# Interface mutations in a minibinder designed against ribonuclease VapC

The target was ribonuclease VapC: MGEGFLIDTNILIYYLADAMPEEELPKVEEILRKSFNVSIITKIEFLGWKGHTLEGFEKSKELISFAHVIPLTDEIADIAIELRRKVKVKLPDAVIAATALRHNLTLVTKNVKDFEKIEGLRIYNPFEKVDKRC

The starting minibinder was: DEKEENQKKALEIYLQVRAIYRIARRLYKKYKKKLDDEAKEVYEKIVEKSDEFVRLTLEEPERTEKVVEEMSEILEQMIELFIKFLELIRKILQ

Here is the predicted structure of the unmutated complex.
Amino acid sequence: MGEGFLIDTNILIYYLADAMPEEELPKVEEILRKSFNVSIITKIEFLGWKGHTLEGFEKSKELISFAHVIPLTDEIADIAIELRRKVKVKLPDAVIAATALRHNLTLVTKNVKDFEKIEGLRIYNPFEKVDKRC
Amino acid sequence: DEKEENQKKALEIYLQVRAIYRIARRLYKKYKKKLDDEAKEVYEKIVEKSDEFVRLTLEEPERTEKVVEEMSEILEQMIELFIKFLELIRKILQ
């Protein structure tokens, strides 16, 4: 199976803050086990949050140490440029989406609306009930 | 390869360490007013082992087989402490 995941900043924040509902936690941990990729943008946002305590910063560094951090290459930048010319998307989100597209990764994020207009991008929100029987 | 396998093993250990710490912290907060000194001391040791795990993880970014073994040893110690913590809470709640 060639399916992989790109984890967005908000998912990591909720995970470390113990702010995830008990039913969502196993879903996120399964994703981490399968494929733990992050954009360089996500690393910057997650580690650079000035609200971290020293302990919170060290735990964030610990978590990120298990991730494959995907750099902002020229190819990803070109994709991000194209996205921003086609749809209204903030620069950080454009880079994150471009990273997922370039590497054929499913973007894991709580902010589905920020990304749903991007053609070809697969999105998964572990906080949202995928389905209810009718 | 061996490096990728070790990284996956380390991640699995990390997830278990986090689970122990998270549950212990919730129990500590829930029963803090009822805990005796022995239970509080065991909880503090769980926190100390969690901190030791963080330091190991950050100081040894290359996940050699030896590092994974050291991580596993910390987890084993945390499991033992966690079982003791649960036993002490059970006694207090009786």
């Amino acid at each position: 199976m060639g399916e992989g995941f790109l984890i967005d900043t908000n998912i990591l924040i909720y995970y470390l803050a113990d702010a995830m509902p008990e039913e969502e936690l196993p879903k996120v941990e399964e994703i981490l086990r399968k494929s733990f990729n992050v954009s360089i943008i996500t690393k910057i946002e997650f580690l650079g949050w000035k609200g971290h305590t020293l302990e919170g910063f060290e735990k964030s560094k610990e978590l990120i140490s298990f991730a494959h951090v995907i750099p902002l290459t020229d190819e990803i930048a070109d994709i991000a440029i194209e996205l921003r010319r086609k749809v209204k998307v903030k620069l950080p989100d454009a880079v994150i989406a471009a990273t997922a597209l370039r590497h054929n990764l499913t973007l894991v994020t709580k902010n589905v609306k920020d990304f749903e207009k991007i053609e070809g991008l697969r999105i998964y929100n572990p906080f949202e009930k995928v389905d209810k029987r009718c | 390869d061996e490096k990728e396998e070790n990284q996956k093993k380390a991640l699995e250990i990390y997830l278990q360490v986090r689970a122990i710490y998270r549950i212990a912290r919730r129990l500590y907060k829930k029963y803090k007013k009822k805990l005796d000194d022995e239970a509080k001391e065991v909880y503090e040791k769980i926190v100390e082992k969690s901190d030791e795990f963080v330091r190991l993880t950050l100081e040894e970014p290359e996940r050699t087989e030896k590092v994974v073994e050291e991580m596993s040893e910390i987890l084993e110690q945390m499991i033992e402490l966690f079982i003791k913590f649960l036993e002490l809470i059970r006694k207090i709640l009786q």

Every structure and every effect on binding described here is a computed prediction, presumably a reasonable guess, and none was measured.

## p.Leu58Asp

Binder Leu58, in helix 2, lay against target Glu58, Lys61 and Glu62 and was replaced with aspartate. The mutation was expected to reduce affinity, so the starting sequence remained the working design.

Asp58 formed a salt bridge with target Lys61, and binder Val54 gained contacts with target Lys59 and Glu62, but the leucine's packing was lost. The ion pair probably could not repay that loss, particularly with target glutamates nearby.

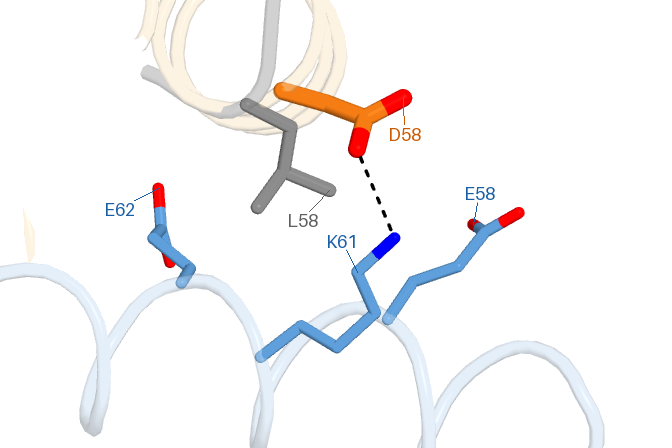
The p.Leu58Asp site with target Glu58, Lys61 and Glu62, showing the old side chain in gray, the new one in orange and target residues in blue. Only one of the repeated predictions is pictured each time, with dashes for its possible hydrogen bonds; the text goes by what most predictions agree on, which may be fewer bonds.

## p.Tyr14Phe

In binder helix 1, Tyr14 rested on target Glu62, Leu63 and Phe66. Changing it to phenylalanine, which removed only the hydroxyl, was expected to leave affinity essentially unchanged, and tyrosine was retained.

Phe14 kept the same partners, although binder Arg18 lost contact with target Leu16. The hydroxyl therefore seemed to contribute little.

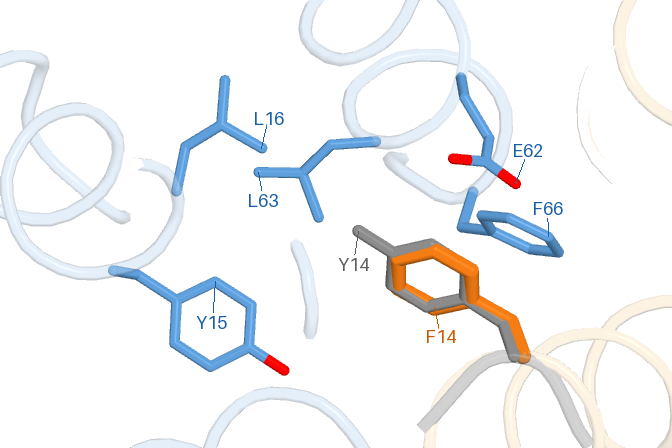
The p.Tyr14Phe site with target Tyr15, Leu16, Glu62, Leu63 and Phe66.

## p.Tyr14Ile

The same tyrosine, with its ring against target Glu62, Leu63 and Phe66, was next changed to isoleucine. This was expected to reduce affinity sharply, and the variant was discarded.

The complex could not be modelled reliably, so no new contacts could be assigned. Since phenylalanine had been tolerated, the site probably needed a flat aromatic ring, which a shorter, β-branched side chain could not mimic despite being hydrophobic.

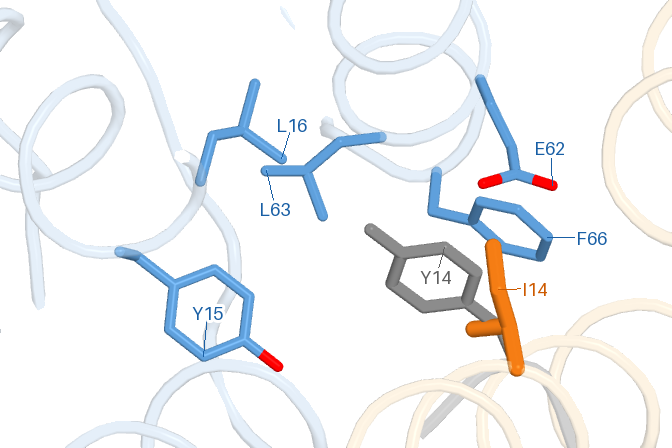
The p.Tyr14Ile site with target Tyr15, Leu16, Glu62, Leu63 and Phe66.

## p.Arg18Phe

Arg18, in binder helix 1, contacted target Tyr15 and Leu16 and donated a hydrogen bond to the Tyr15 backbone. Phenylalanine in its place was expected to enhance affinity, and this variant became the working design.

Phe18 lay against the same residues without the hydrogen bond. Elsewhere, binder Ser50 gained a hydrogen bond to target Lys59, while binder Leu15 and Leu58 lost contact with target Glu29 and Glu62, respectively. A nonpolar ring plausibly suited this hydrophobic patch better than a charged group that is costly to remove from water.

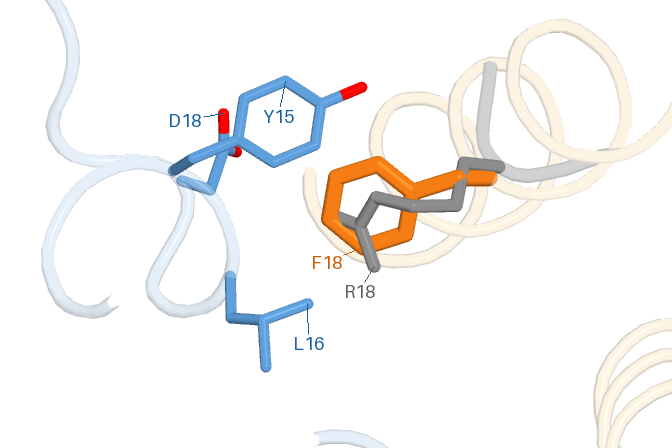
The p.Arg18Phe site with target Tyr15, Leu16 and Asp18.

## p.Glu12Arg and p.Tyr14Glu

In binder helix 1, Glu12, which formed a salt bridge with target Arg33, became arginine, and Tyr14, which covered target Glu62, Leu63 and Phe66, became glutamate. Together the mutations were expected to reduce affinity greatly, and neither was kept.

No dependable binding geometry emerged. Arg12 may have repelled target Arg33, while Glu14 removed the ring and would have brought a negative charge near target Glu62. Their separate contributions were not resolved.

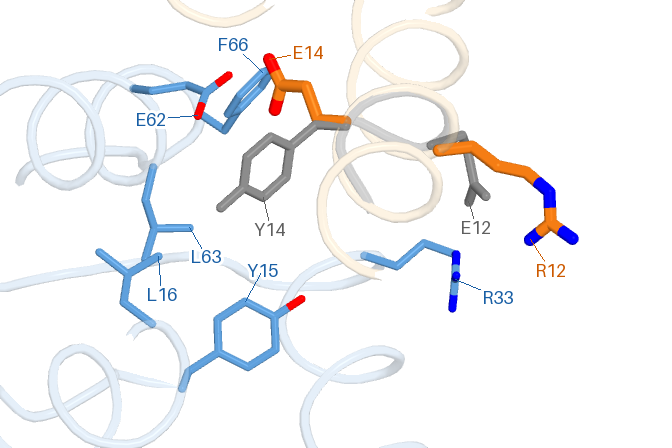
The p.Glu12Arg and p.Tyr14Glu mutations laid onto the working design's pose, with target Tyr15, Leu16, Arg33, Glu62, Leu63 and Phe66.

## p.Val54Ile and p.Leu58Phe

In binder helix 2, Val54 touched target Glu58 and Glu62, and Leu58 touched target Glu58 and Lys61. Enlarging them to isoleucine and phenylalanine was expected to reduce affinity severely, and the working design stood.

Both new residues lost contact with target Glu58. Binder Met71 reached target Phe66, but binder Thr57 parted from it, and binder Ser50 lost its hydrogen bond to target Lys59. The added bulk, at either position or both, may have displaced helix 2.

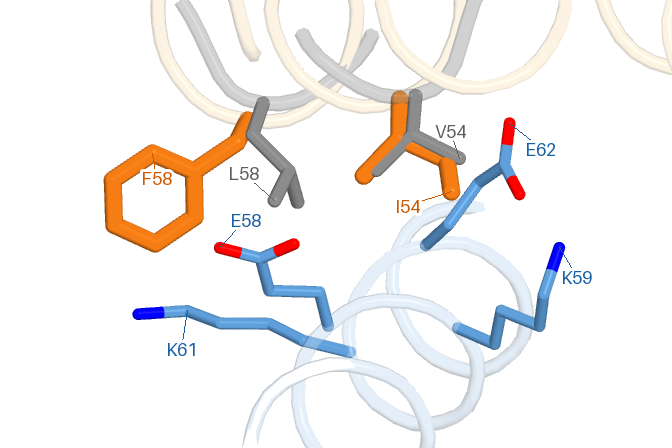
The p.Val54Ile and p.Leu58Phe sites with target Glu58, Lys59, Lys61 and Glu62.

## p.Leu15Met and p.Ser50Asn

Binder Leu15 (helix 1), which leaned on target Arg33, became methionine, and binder Ser50 (helix 2), hydrogen-bonded to target Lys59, became asparagine. The pair was expected to reduce affinity and was not adopted.

Met15 reached target Glu29 and Leu32 as well as Arg33, and binder Tyr21 gained a hydrogen bond to target Glu55. However, Asn50 only grazed target Lys59, and binder Arg22 lost a salt bridge to target Glu29. These polar losses may have outweighed the gains, though neither mutation was tested alone.

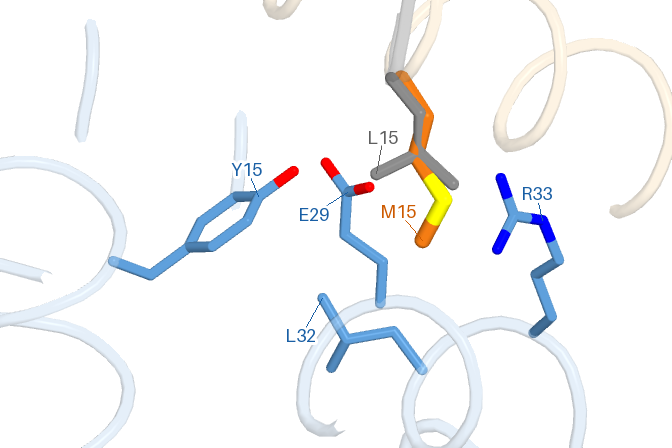
The p.Leu15Met site with target Tyr15, Glu29, Leu32 and Arg33.

## p.Arg22Met

Arg22, in binder helix 1, lay against target Asp18 and formed salt bridges with it and with target Glu29. Substituting methionine was expected to reduce affinity, so arginine stayed.

Met22 still touched target Asp18 but could not pair with either carboxylate, and the salt bridge from binder Arg26 to target Glu22 also disappeared. This acidic patch apparently called for a positive charge as well as a long side chain.

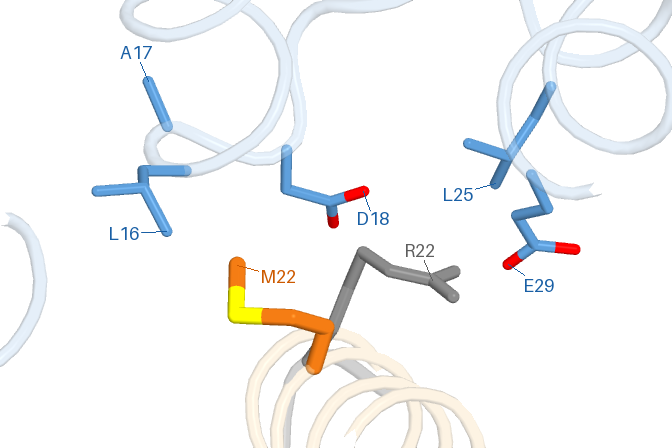
The p.Arg22Met site with target Leu16, Ala17, Asp18, Leu25 and Glu29.

## p.Asp51Asn and p.Val54Thr

In binder helix 2, Asp51 sat near the like-charged target Glu55, and Val54 contacted target Glu58 and Glu62. They were changed to asparagine and threonine. The combination was expected to enhance affinity, and both mutations joined p.Arg18Phe in the working design.

Asn51 hydrogen-bonded to target Lys59. Thr54 preserved the valine's packing and added hydrogen bonds to target Lys59 and Glu62. Relieving repulsion and adding polar partners with almost no change in size probably helped, but the benefit could not be assigned to either mutation.

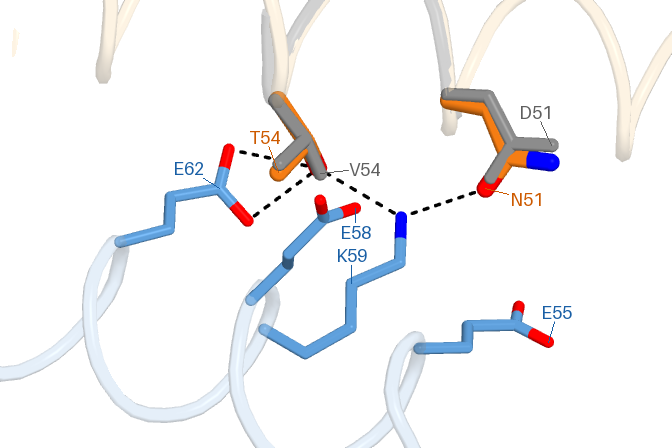
The p.Asp51Asn and p.Val54Thr sites with target Glu55, Glu58, Lys59 and Glu62.

## p.Gln7Phe and p.Leu11Phe

Early in binder helix 1, Gln7 hydrogen-bonded to the backbone of target Ser65, and Leu11 touched target Phe66. With phenylalanine at both positions, affinity was expected to stay about the same, and the variant was set aside.

Phe7 met target Phe66, while Phe11 spread across target Leu32, Arg33, Phe36 and Phe66. The surface evidently had room for both rings, but the contacts did not explain why the extra packing brought no gain.

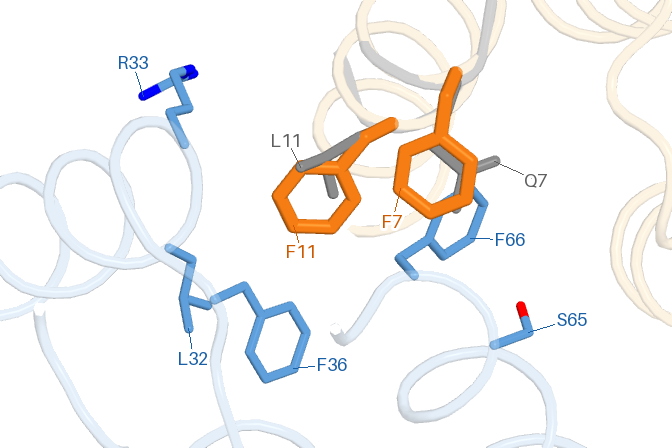
The p.Gln7Phe and p.Leu11Phe sites with target Leu32, Arg33, Phe36, Ser65 and Phe66.

## p.Gln7Phe

Binder Gln7, the partner of the target Ser65 backbone, was then changed to phenylalanine alone. No appreciable shift in affinity was expected, and the working design kept glutamine.

Phe7 again exchanged the hydrogen bond for contact with target Phe66, suggesting that the two interactions were of similar value.

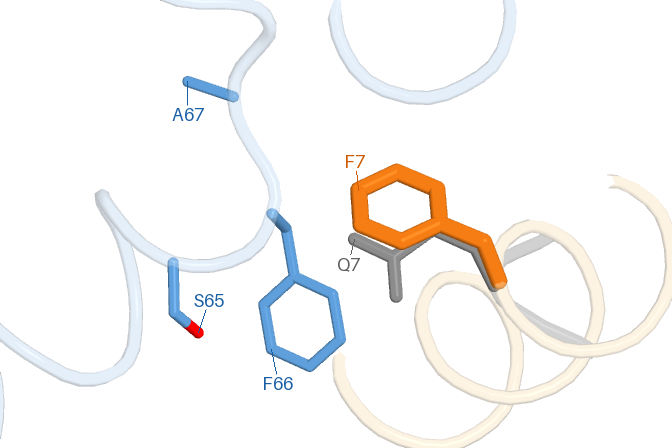
The p.Gln7Phe site with target Ser65, Phe66 and Ala67.

## p.Thr57Val

Thr57, in binder helix 2, sat against target Glu62 and Phe66 and was replaced with the similarly shaped valine. The mutation was expected neither to enhance nor to reduce affinity and was not carried forward.

Val57 kept the same neighbours, although binder Arg22 lost its salt bridge to target Glu29. Shape seemed to matter more here than the hydroxyl.

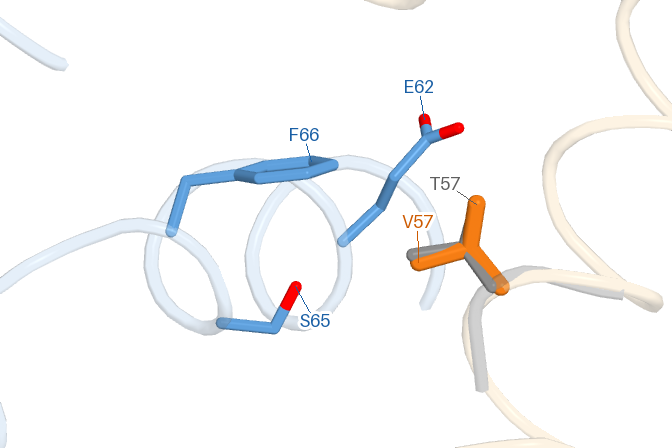
The p.Thr57Val site with target Glu62, Ser65 and Phe66.

## p.Glu48Ala

Glu48, in binder helix 2, made no lasting contact with the target. Shortening it to alanine was expected to have little effect on affinity, and glutamate was retained.

Ala48 likewise stayed clear of the target, which probably explained the indifference to size and charge.

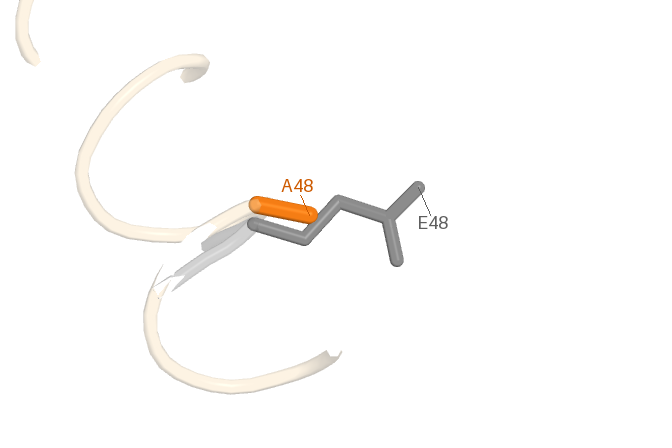
The p.Glu48Ala site, with no target residue near enough to be drawn.

## p.Leu11Phe

Binder Leu11, which touched target Phe66, was changed to phenylalanine on its own. Expected affinity remained close to that of the working design, which kept leucine.

Phe11 again reached target Leu32, Arg33, Phe36 and Phe66, while the salt bridge between binder Arg22 and target Glu29 was lost. That loss was unlikely to be the whole explanation, because the variant that also carried Phe7 showed no such loss and fared no better.

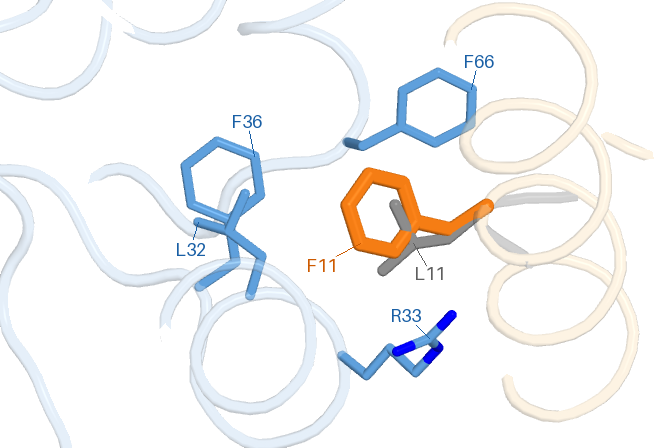
The p.Leu11Phe site with target Leu32, Arg33, Phe36 and Phe66.

## p.Leu11Phe and p.Leu88Phe

Phenylalanine replaced both binder Leu11, beside target Phe66, and binder Leu88, a helix 3 residue with no persistent target contact. The variant was expected to have much the same affinity as the working design and was not taken up.

Phe11 made the same contacts as before, and binder Arg22 again lost its pairing with target Glu29. Phe88 remained outside the interface and appeared to add nothing.

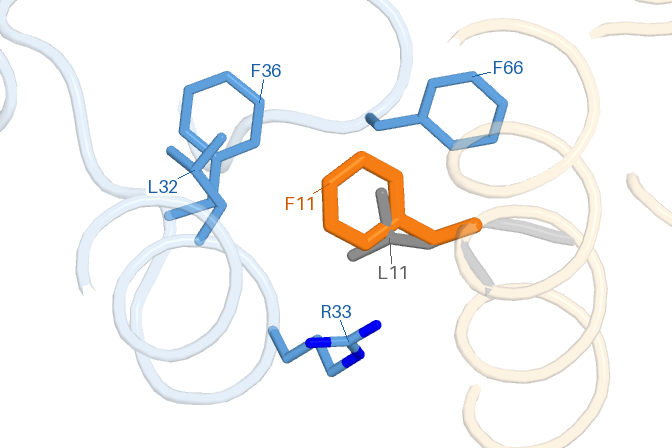
The p.Leu11Phe site in the double variant, with target Leu32, Arg33, Phe36 and Phe66.

## p.Lys32Glu

Lys32, in binder helix 1, had no regular partner on the target. Reversing its charge with glutamate was expected to leave affinity about where it was, and lysine was kept.

Glu32 found no partner either, so this charge probably lay too far from the interface to matter.

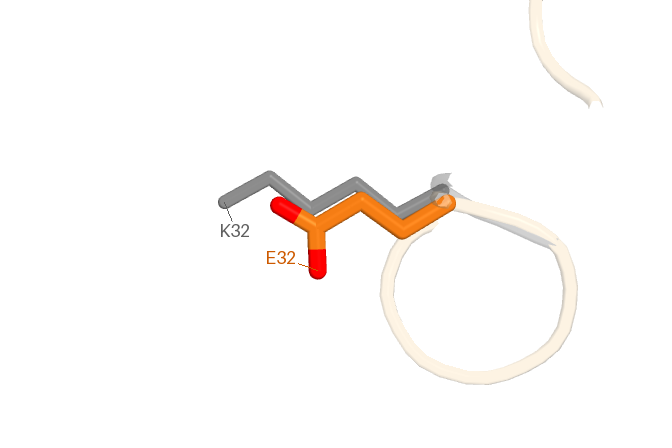
The p.Lys32Glu site, with no target residue close enough to be shown.

## p.Leu15Glu

Binder Leu15, which rested against target Arg33 from helix 1, was changed to glutamate. The mutation was expected to reduce affinity steeply and was rejected.

Glu15 formed a salt bridge with target Arg33 but also pressed against the negatively charged target Glu29. Binder Glu12 and Arg22 lost their salt bridges to target Arg33 and Glu29, respectively. Although binder Thr57 gained a hydrogen bond to target Glu62, the new carboxylate appeared to disrupt an existing charge network while adding repulsion.

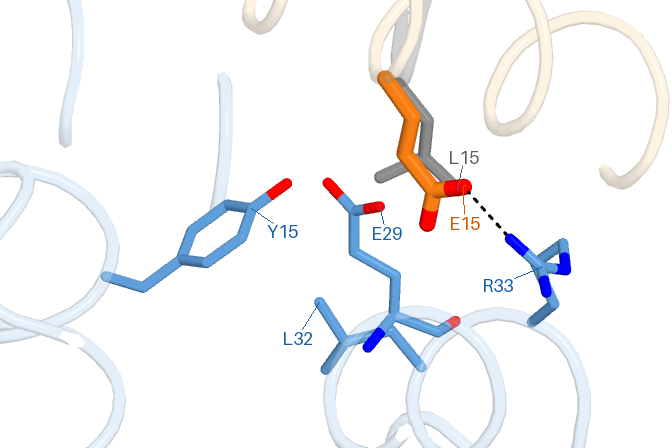
The p.Leu15Glu site with target Tyr15, Glu29, Leu32 and Arg33.

## The final design and the preferences of VapC

The best design overall carried p.Arg18Phe, p.Asp51Asn and p.Val54Thr. Together these were expected to enhance affinity over the starting minibinder, and the interface was predicted with confidence.

Its sequence was: DEKEENQKKALEIYLQVFAIYRIARRLYKKYKKKLDDEAKEVYEKIVEKSNEFTRLTLEEPERTEKVVEEMSEILEQMIELFIKFLELIRKILQ

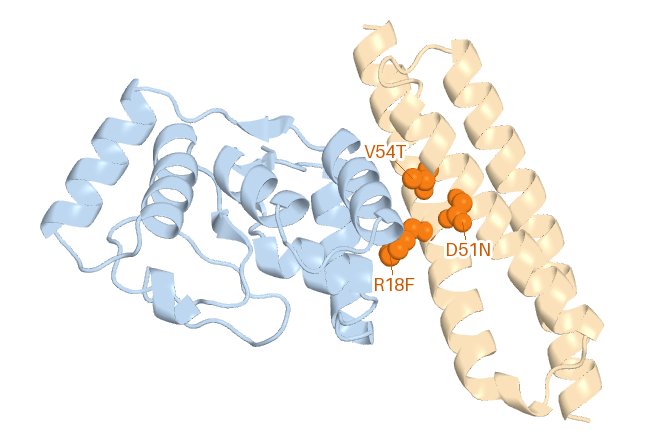
The whole final complex, with the target in pale blue, the binder in pale orange and side chains that differ from the start as orange spheres.

The predictions favored aromatic residues at the centre of binder helix 1: tyrosine or phenylalanine at position 14, against target Glu62, Leu63 and Phe66, and phenylalanine at 18, against target Tyr15 and Leu16. Around them, they favored leucine at 15 and complementary charges, with binder Glu12 facing target Arg33, and binder Arg22 and Arg26 facing the patch formed by target Asp18, Glu22 and Glu29.

On binder helix 2, they favored compact, neutral, polar residues (Ser50, Asn51 and Thr54) able to hydrogen-bond with target Lys59 and, from position 54, target Glu62. Threonine or valine at 57 and leucine at 58 supplied the adjacent packing.

The predictions argued against removing the ring at binder position 14 or the positive charge at 22, placing a carboxylate at 15 or 58 beside target glutamates, and enlarging 54 and 58 together. Extra rings at 7 and 11, and mutations away from the interface, were tolerated but brought no expected gain in affinity.